Interviewer: The target is an archaeal dihydropteroate synthase, with this sequence: MLVISERINGLFAAVGRAIDARDEKFIQQHAVQQMECGAQALDLNVGPGRDDGPAAMEWLVRTVQEVSDLPLCIDTPGIKTMTAGVKACRNKLIINSTTAEINKMQALFPLAREHDADVICLTMDERGVPNDSESRAEMAMLMMTTAMEHEIMPDRLLLDPLVMPIKAAQDQAMKVIKAMQLFQTLNDPAPRTVVGLSNVSNGAKERSILNRTFLAMLMGAGLGAAIVDVQDAELMAIIKAGELLKAEKLYCDDFLRA

The starting nanobody, numbered sequentially along its chain, is: QVQLVESGGGLVRPGGSLRLSCAASGSISDFDYVGWYRQAPGKQRELVARITKSGYTQYADSVKGRFTISRDNAKNAVYLQMNSLKPEDTAVYYCNAGLVTSPLIFYWGQGTQVTVSS

Designer: Every structure here, and every gain, loss or tie in binding, is computed rather than measured.

Interviewer: With leucine in place of the nanobody's Val34 and glycine in place of Ser102, does it hold onto the target as well as before?

Designer: No, it is predicted to hold on less well. Position 34, in CDR1, makes no lasting contact either way. Ser102, in CDR3, rests against the target's Ile227 and hydrogen-bonds through its backbone to Asn9. Glycine bonds to Asp75 instead and has no side chain to pack, which may be the cost despite new contacts elsewhere.

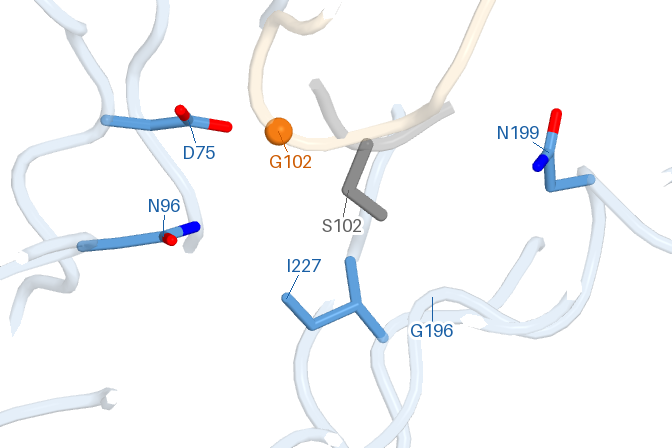
Glycine in place of Ser102 near the target's Asp75 and Ile227, with the old side chain gray, the replacement orange and target residues blue. The close-ups each come from a single predicted structure, whose polar contacts are dashed; some don't hold up in repeat predictions, and the text doesn't count them.

Interviewer: Describe the binding with phenylalanine in place of Thr52 and proline in place of Leu99.

Designer: It is predicted to be far weaker, with no reliable pose. In the starting design, Thr52 in CDR2 hydrogen-bonds to the backbone of the target's Glu126 and leans on Arg127, while Leu99 in CDR3 meets Pro48. A bulky ring could crowd the first site, or proline could distort CDR3.

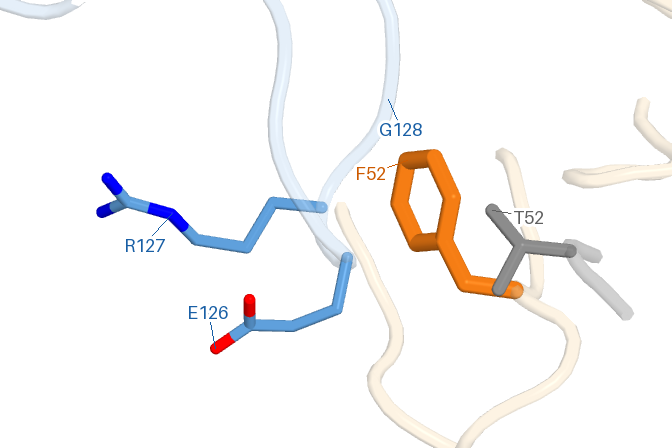
Phenylalanine in place of Thr52, beside the target's Glu126, Arg127 and Gly128.

Interviewer: Would you keep or drop proline in place of Thr52, on its own?

Designer: Drop it; predicted binding suffers badly, and the nanobody finds no convincing position. Proline cannot donate a hydrogen bond to the target's Glu126 and restricts the backbone, either of which could unsettle CDR2.

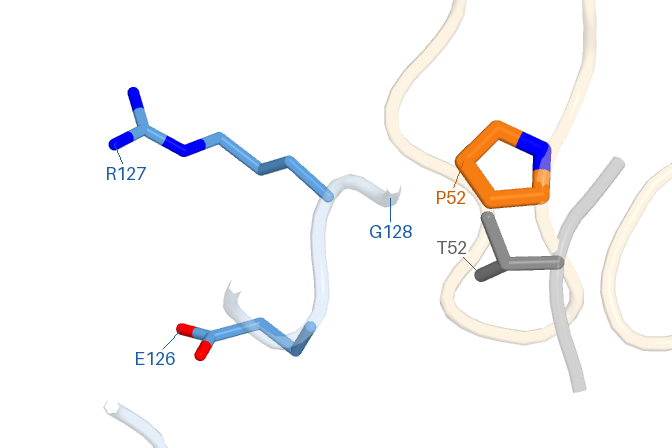
Proline in place of Thr52, with the target's Glu126 to Gly128.

Interviewer: Does the hold survive arginine in place of Tyr56 and serine in place of Leu104?

Designer: No, the predicted hold is much poorer and the pose uncertain. Tyr56, in CDR2, normally lies against the target's Glu126 and Arg127. Leu104, in CDR3, packs against Pro165 and Asn199 while its backbone bonds to Asn199 and Asn202. Losing either the ring or the leucine's nonpolar bulk could matter.

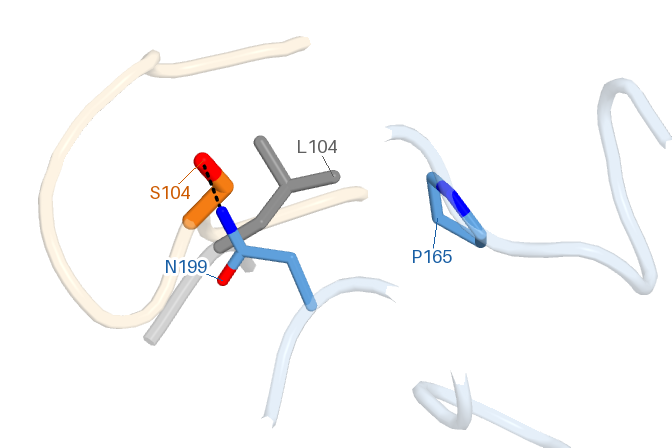
Serine in place of Leu104, near the target's Pro165 and Asn199.

Interviewer: How does binding compare with phenylalanine in place of both Val100 and Ser102, and glutamine in place of Phe106?

Designer: It is modelled as weaker. Within CDR3, Phe100 extends valine's contact with the target's Met124 to Gly128 and Val129, and Phe102 adds Asn45, Gly196 and Asn199. Gln106, however, only grazes Pro165 and Ala168, where the old ring sat firmly. Broader contact need not mean better fit, though the blame can't be assigned.

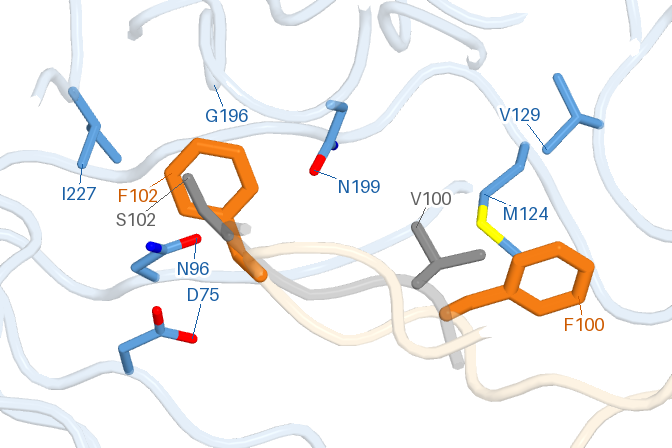
Phenylalanine in place of Val100 and Ser102, among target residues including Met124, Val129 and Ile227.

Interviewer: Keep or drop methionine in place of Leu99, leucine in place of Thr101 and histidine in place of Leu104?

Designer: Drop them; computed binding falls, and the pose shifts. Met99 loses the target's Pro48, and position 101 remains marginal. His104 preserves leucine's packing and backbone bonds and also reaches Met164, so its own contacts don't explain the decline.

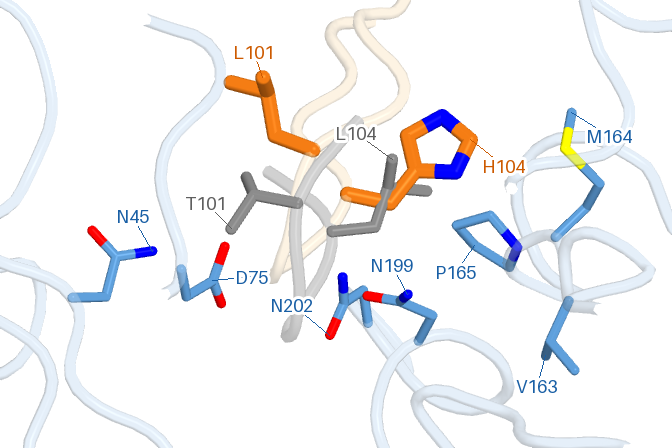
Histidine in place of Leu104 and leucine in place of Thr101, near the target's Met164, Pro165 and Asn199.

Interviewer: With only valine in place of Leu104, does it hold as well?

Designer: No, far less well by prediction, with no dependable pose. Valine is also hydrophobic, but it is shorter and branches next to the backbone. Since the histidine variant keeps a pose, I infer that reaching the target's Pro165 with the right shape matters more than greasiness alone.

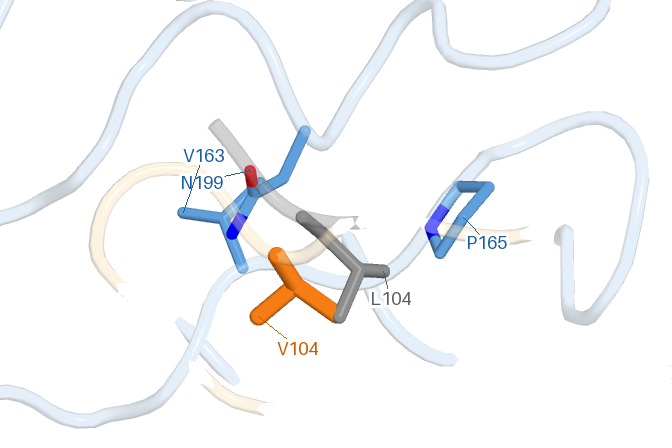
Valine in place of Leu104, with the target's Val163, Pro165 and Asn199.

Interviewer: Describe the variant with serine in place of Thr52, lysine in place of Leu104 and isoleucine in place of Phe106.

Designer: It is expected to bind far more weakly, and its placement is unresolved. Serine retains a hydroxyl for the target's Glu126, but both replacements in CDR3 disturb packing on Pro165. Lysine's charge may suit that nonpolar patch poorly, although nothing isolates it.

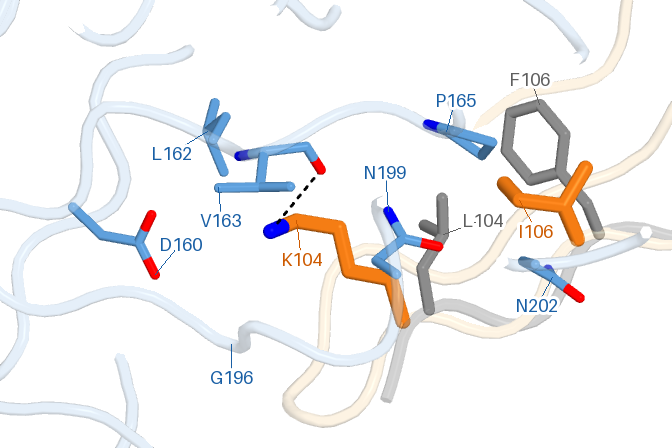
Lysine in place of Leu104 and isoleucine in place of Phe106, around the target's Leu162, Pro165 and Asn202.

Interviewer: Would you keep arginine in place of Tyr56 with glutamate in place of Leu99?

Designer: No; predicted binding drops sharply, leaving no trustworthy pose. Arginine would bring positive charge beside the target's Arg127, and glutamate would put negative charge where leucine meets the nonpolar Pro48. Either is a plausible mismatch.

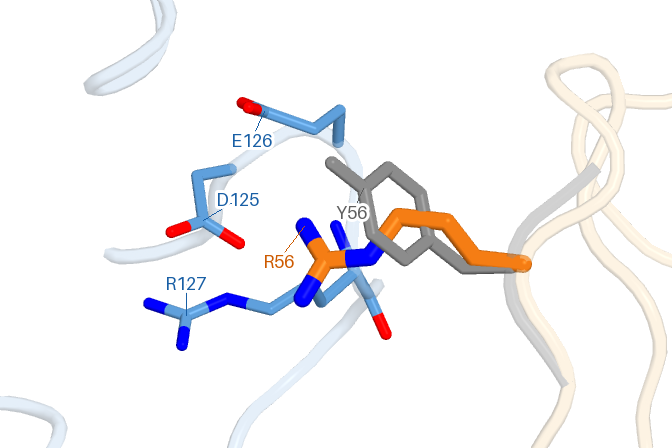
Arginine in place of Tyr56, laid onto the earlier design's pose beside the target's Asp125, Glu126 and Arg127.

Interviewer: Is the hold maintained with leucine in place of both Asp30 and Thr101, and tyrosine in place of Phe106?

Designer: No, it is computed to be much weaker, without a settled pose. Asp30, in CDR1, has no persistent contact, and Thr101 merely brushes the target's Asp75 and Asn199. Tyrosine adds a hydroxyl to the ring against Pro165 and Ala168. These contacts don't account for so large a loss.

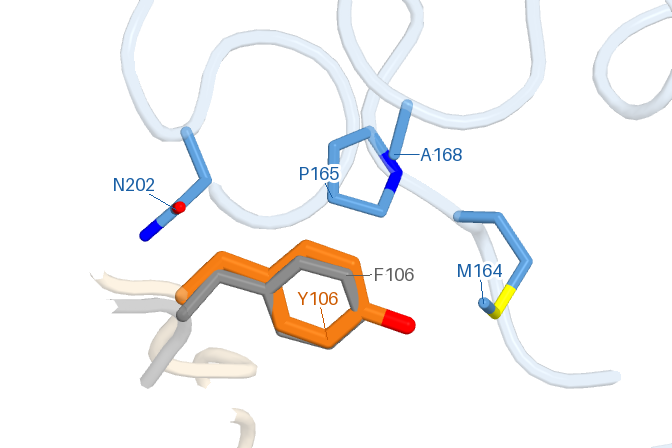
Tyrosine in place of Phe106, near the target's Met164, Pro165, Ala168 and Asn202.

Interviewer: How does it bind with isoleucine in place of Arg50 and arginine in place of Tyr56?

Designer: Far more weakly in the prediction, which cannot place it reliably. Arg50, in CDR2, hydrogen-bonds to the backbone of the target's Val129, something isoleucine's side chain cannot do. Arg56 is again suspect, but it always comes with another replacement. The starting design remains the best so far.

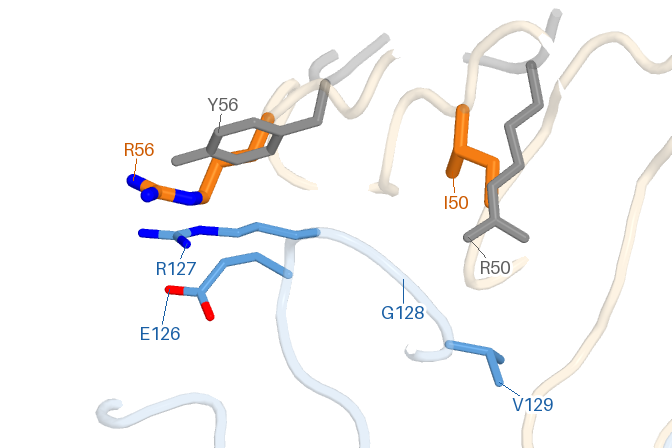
Arginine in place of Tyr56 and isoleucine in place of Arg50, along the target's Glu126 to Val129.

Interviewer: Keep or drop glutamate in place of Tyr33, asparagine in place of Pro103 and aspartate in place of Phe106?

Designer: Keep them; predicted binding improves greatly, making this the best design so far. In CDR1, Tyr33 hardly reaches the target's Met164, whereas Glu33 hydrogen-bonds to the Val129 backbone. In CDR3, Asn103 turns proline's glancing contacts into hydrogen bonds with Asp43 and Asp75, whose carboxylates suit an amide donor. The nanobody's Ser102 also gains bonds to the target's Asn96 and Asn199. Asp106 gives up the ring's packing, so the new polar contacts seem to outweigh that loss.

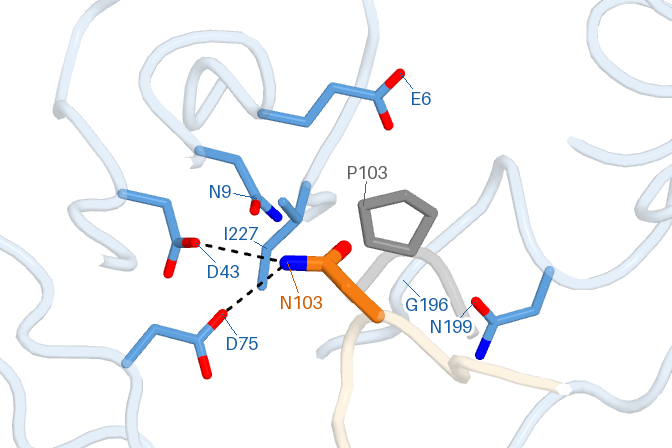
Asparagine in place of Pro103, among target residues including Asn9, Asp43 and Asp75.

Interviewer: From that design, does it hold as well with threonine in place of Ser102?

Designer: Yes, and even better by prediction, so this becomes the best design so far. Serine bonds to the target's Asn96, Asp160 and Asn199. Threonine keeps the Asn96 bond and packs against Asn96 and Ile227, while its neighbor Thr101 picks up a backbone bond to Asn199. The added methyl probably fills space usefully, even though Asn103 loses its bonds to the target's aspartates here.

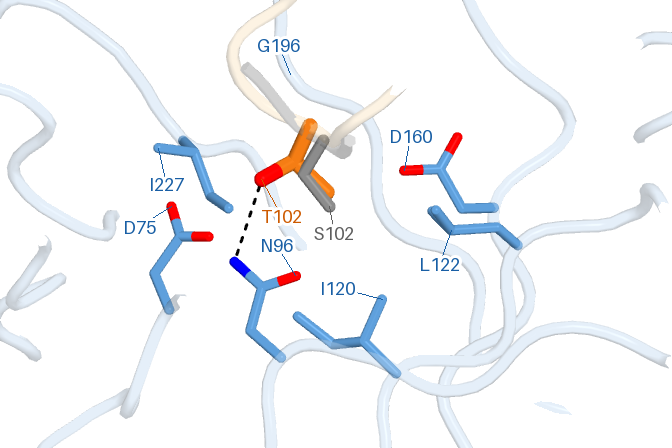
Threonine in place of Ser102, near the target's Asn96, Asp160 and Ile227.

Interviewer: Describe the binding with lysine in place of Thr52, leucine in place of Val100 and threonine in place of Leu104.

Designer: It is modelled as far weaker, with no credible pose. Lysine puts a long, charged chain by the target's Arg127, leucine alters valine's fit against Met124 and Val129, and threonine shortens the reach toward Pro165. That last change resembles valine at 104, but any could contribute.

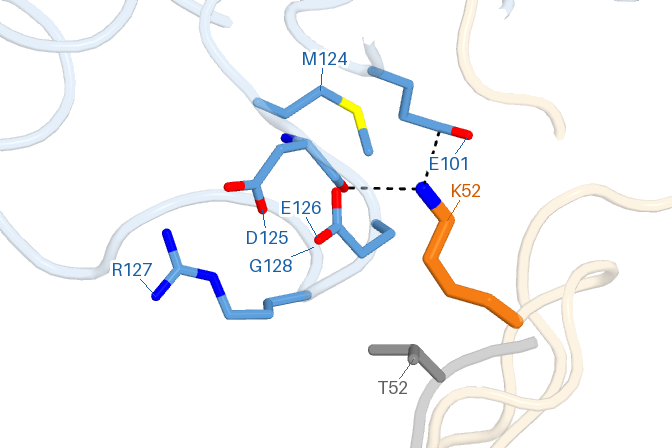
Lysine in place of Thr52, beside the target's Met124 to Gly128.

Interviewer: Would you keep phenylalanine in place of Glu33?

Designer: Drop it; predicted binding suffers. The ring cannot reproduce glutamate's bond to the target's Val129 backbone and finds no stable contact. The nanobody's Arg50 also lets go of the target's Arg127 and Gly128, and Thr101 loses its bond to Asn199. Glu33 therefore appears to support contacts beyond its own.

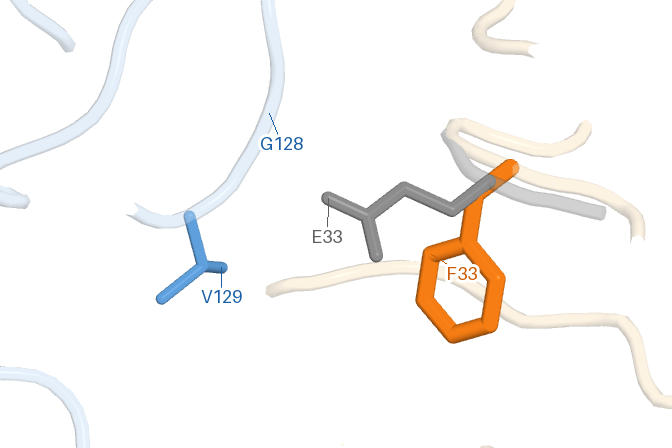
Phenylalanine in place of Glu33, with the target's Gly128 and Val129.

Interviewer: Does it hold as well with tyrosine in place of Glu33 and serine in place of Thr102?

Designer: No, the expected hold is weaker. Both restore starting residues. Tyr33 loses the target's Val129, and the nanobody's Arg50 and Thr101 lose the same contacts as with phenylalanine. Ser102 bonds to the target's Asn96 and Asn199 but lacks the packing on Ile227. This agrees with the single replacements at both positions.

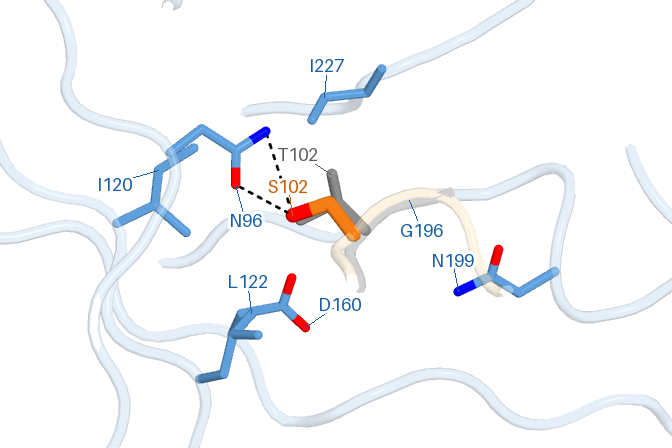
Serine in place of Thr102, among the target's Asn96, Asn199 and Ile227.

Interviewer: How does binding compare with asparagine in place of Gln58 and threonine in place of Gly98?

Designer: It is predicted to be tighter, so both are kept. Position 58, in CDR2, trades a faint touch on the target's Asn131 for one on Arg127. Position 98, in CDR3, makes no steady contact before or after. The nanobody's Leu104 gains packing on the target's Met164, so the effect may be indirect, perhaps through loop shape; the replaced residues' contacts don't explain it.

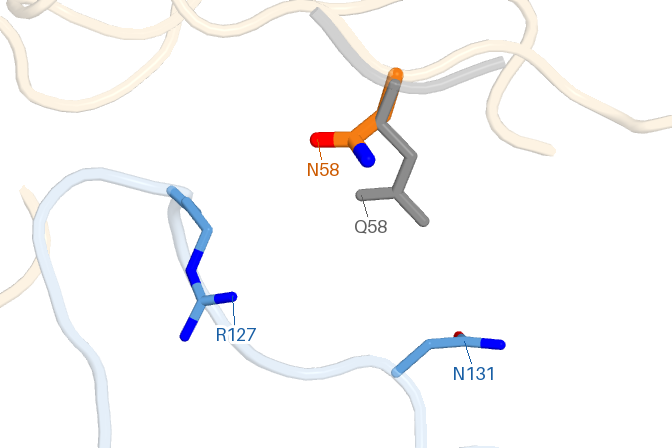
Asparagine in place of Gln58, near the target's Arg127 and Asn131.

Interviewer: Which design is best overall?

Designer: That one, carrying Glu33, Asn58, Thr98, Thr102, Asn103 and Asp106. It is predicted to bind far better than the start, with a confidently modelled interface. Its sequence is: QVQLVESGGGLVRPGGSLRLSCAASGSISDFDEVGWYRQAPGKQRELVARITKSGYTNYADSVKGRFTISRDNAKNAVYLQMNSLKPEDTAVYYCNATLVTTNLIDYWGQGTQVTVSS

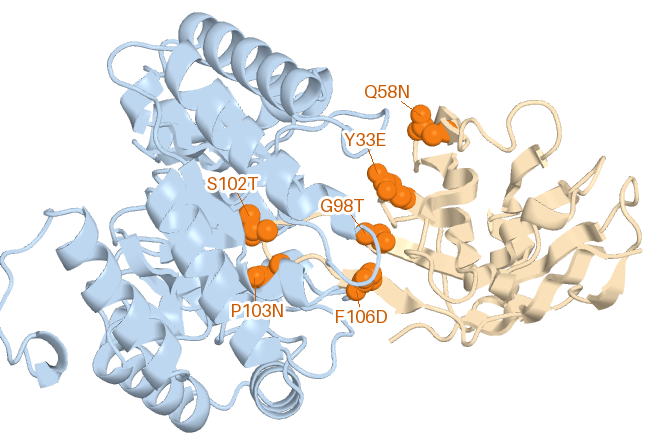
The whole final complex, with the target pale blue, the nanobody pale orange and side chains that differ from the start as orange spheres.

Interviewer: What does this target want from a binder?

Designer: The predictions favor hydrogen-bonding partners for the backbone of the target's loop from Glu126 to Val129. The nanobody supplies glutamate at 33, arginine at 50 and threonine at 52, with Tyr56 and Val100 packing alongside.

In CDR3, they favor a small side chain with both hydroxyl and methyl at 102, against the target's Asn96 and Ile227, and leucine at 104, against Met164 and Pro165, with its backbone bonded to Asn199 and Asn202. In the final model, the nanobody's Asn103 again bonds to the target's Asp43 and Asp75, and Asp106 bonds to Asn202, though neither replacement is tested alone. Around them, the nanobody's Ile105 covers the target's Leu11 and Pro48, while framework residues Gln44 and Trp108 meet Gln170 and Ala168.

The clearest things to avoid are proline at 52, valine at 104 and an aromatic ring at 33. Arginine at 56 and other replacements at 52, 99 and 104 also fare poorly, though only in combinations. Overall, the predictions favor well-placed polar groups and closely fitted packing over added bulk.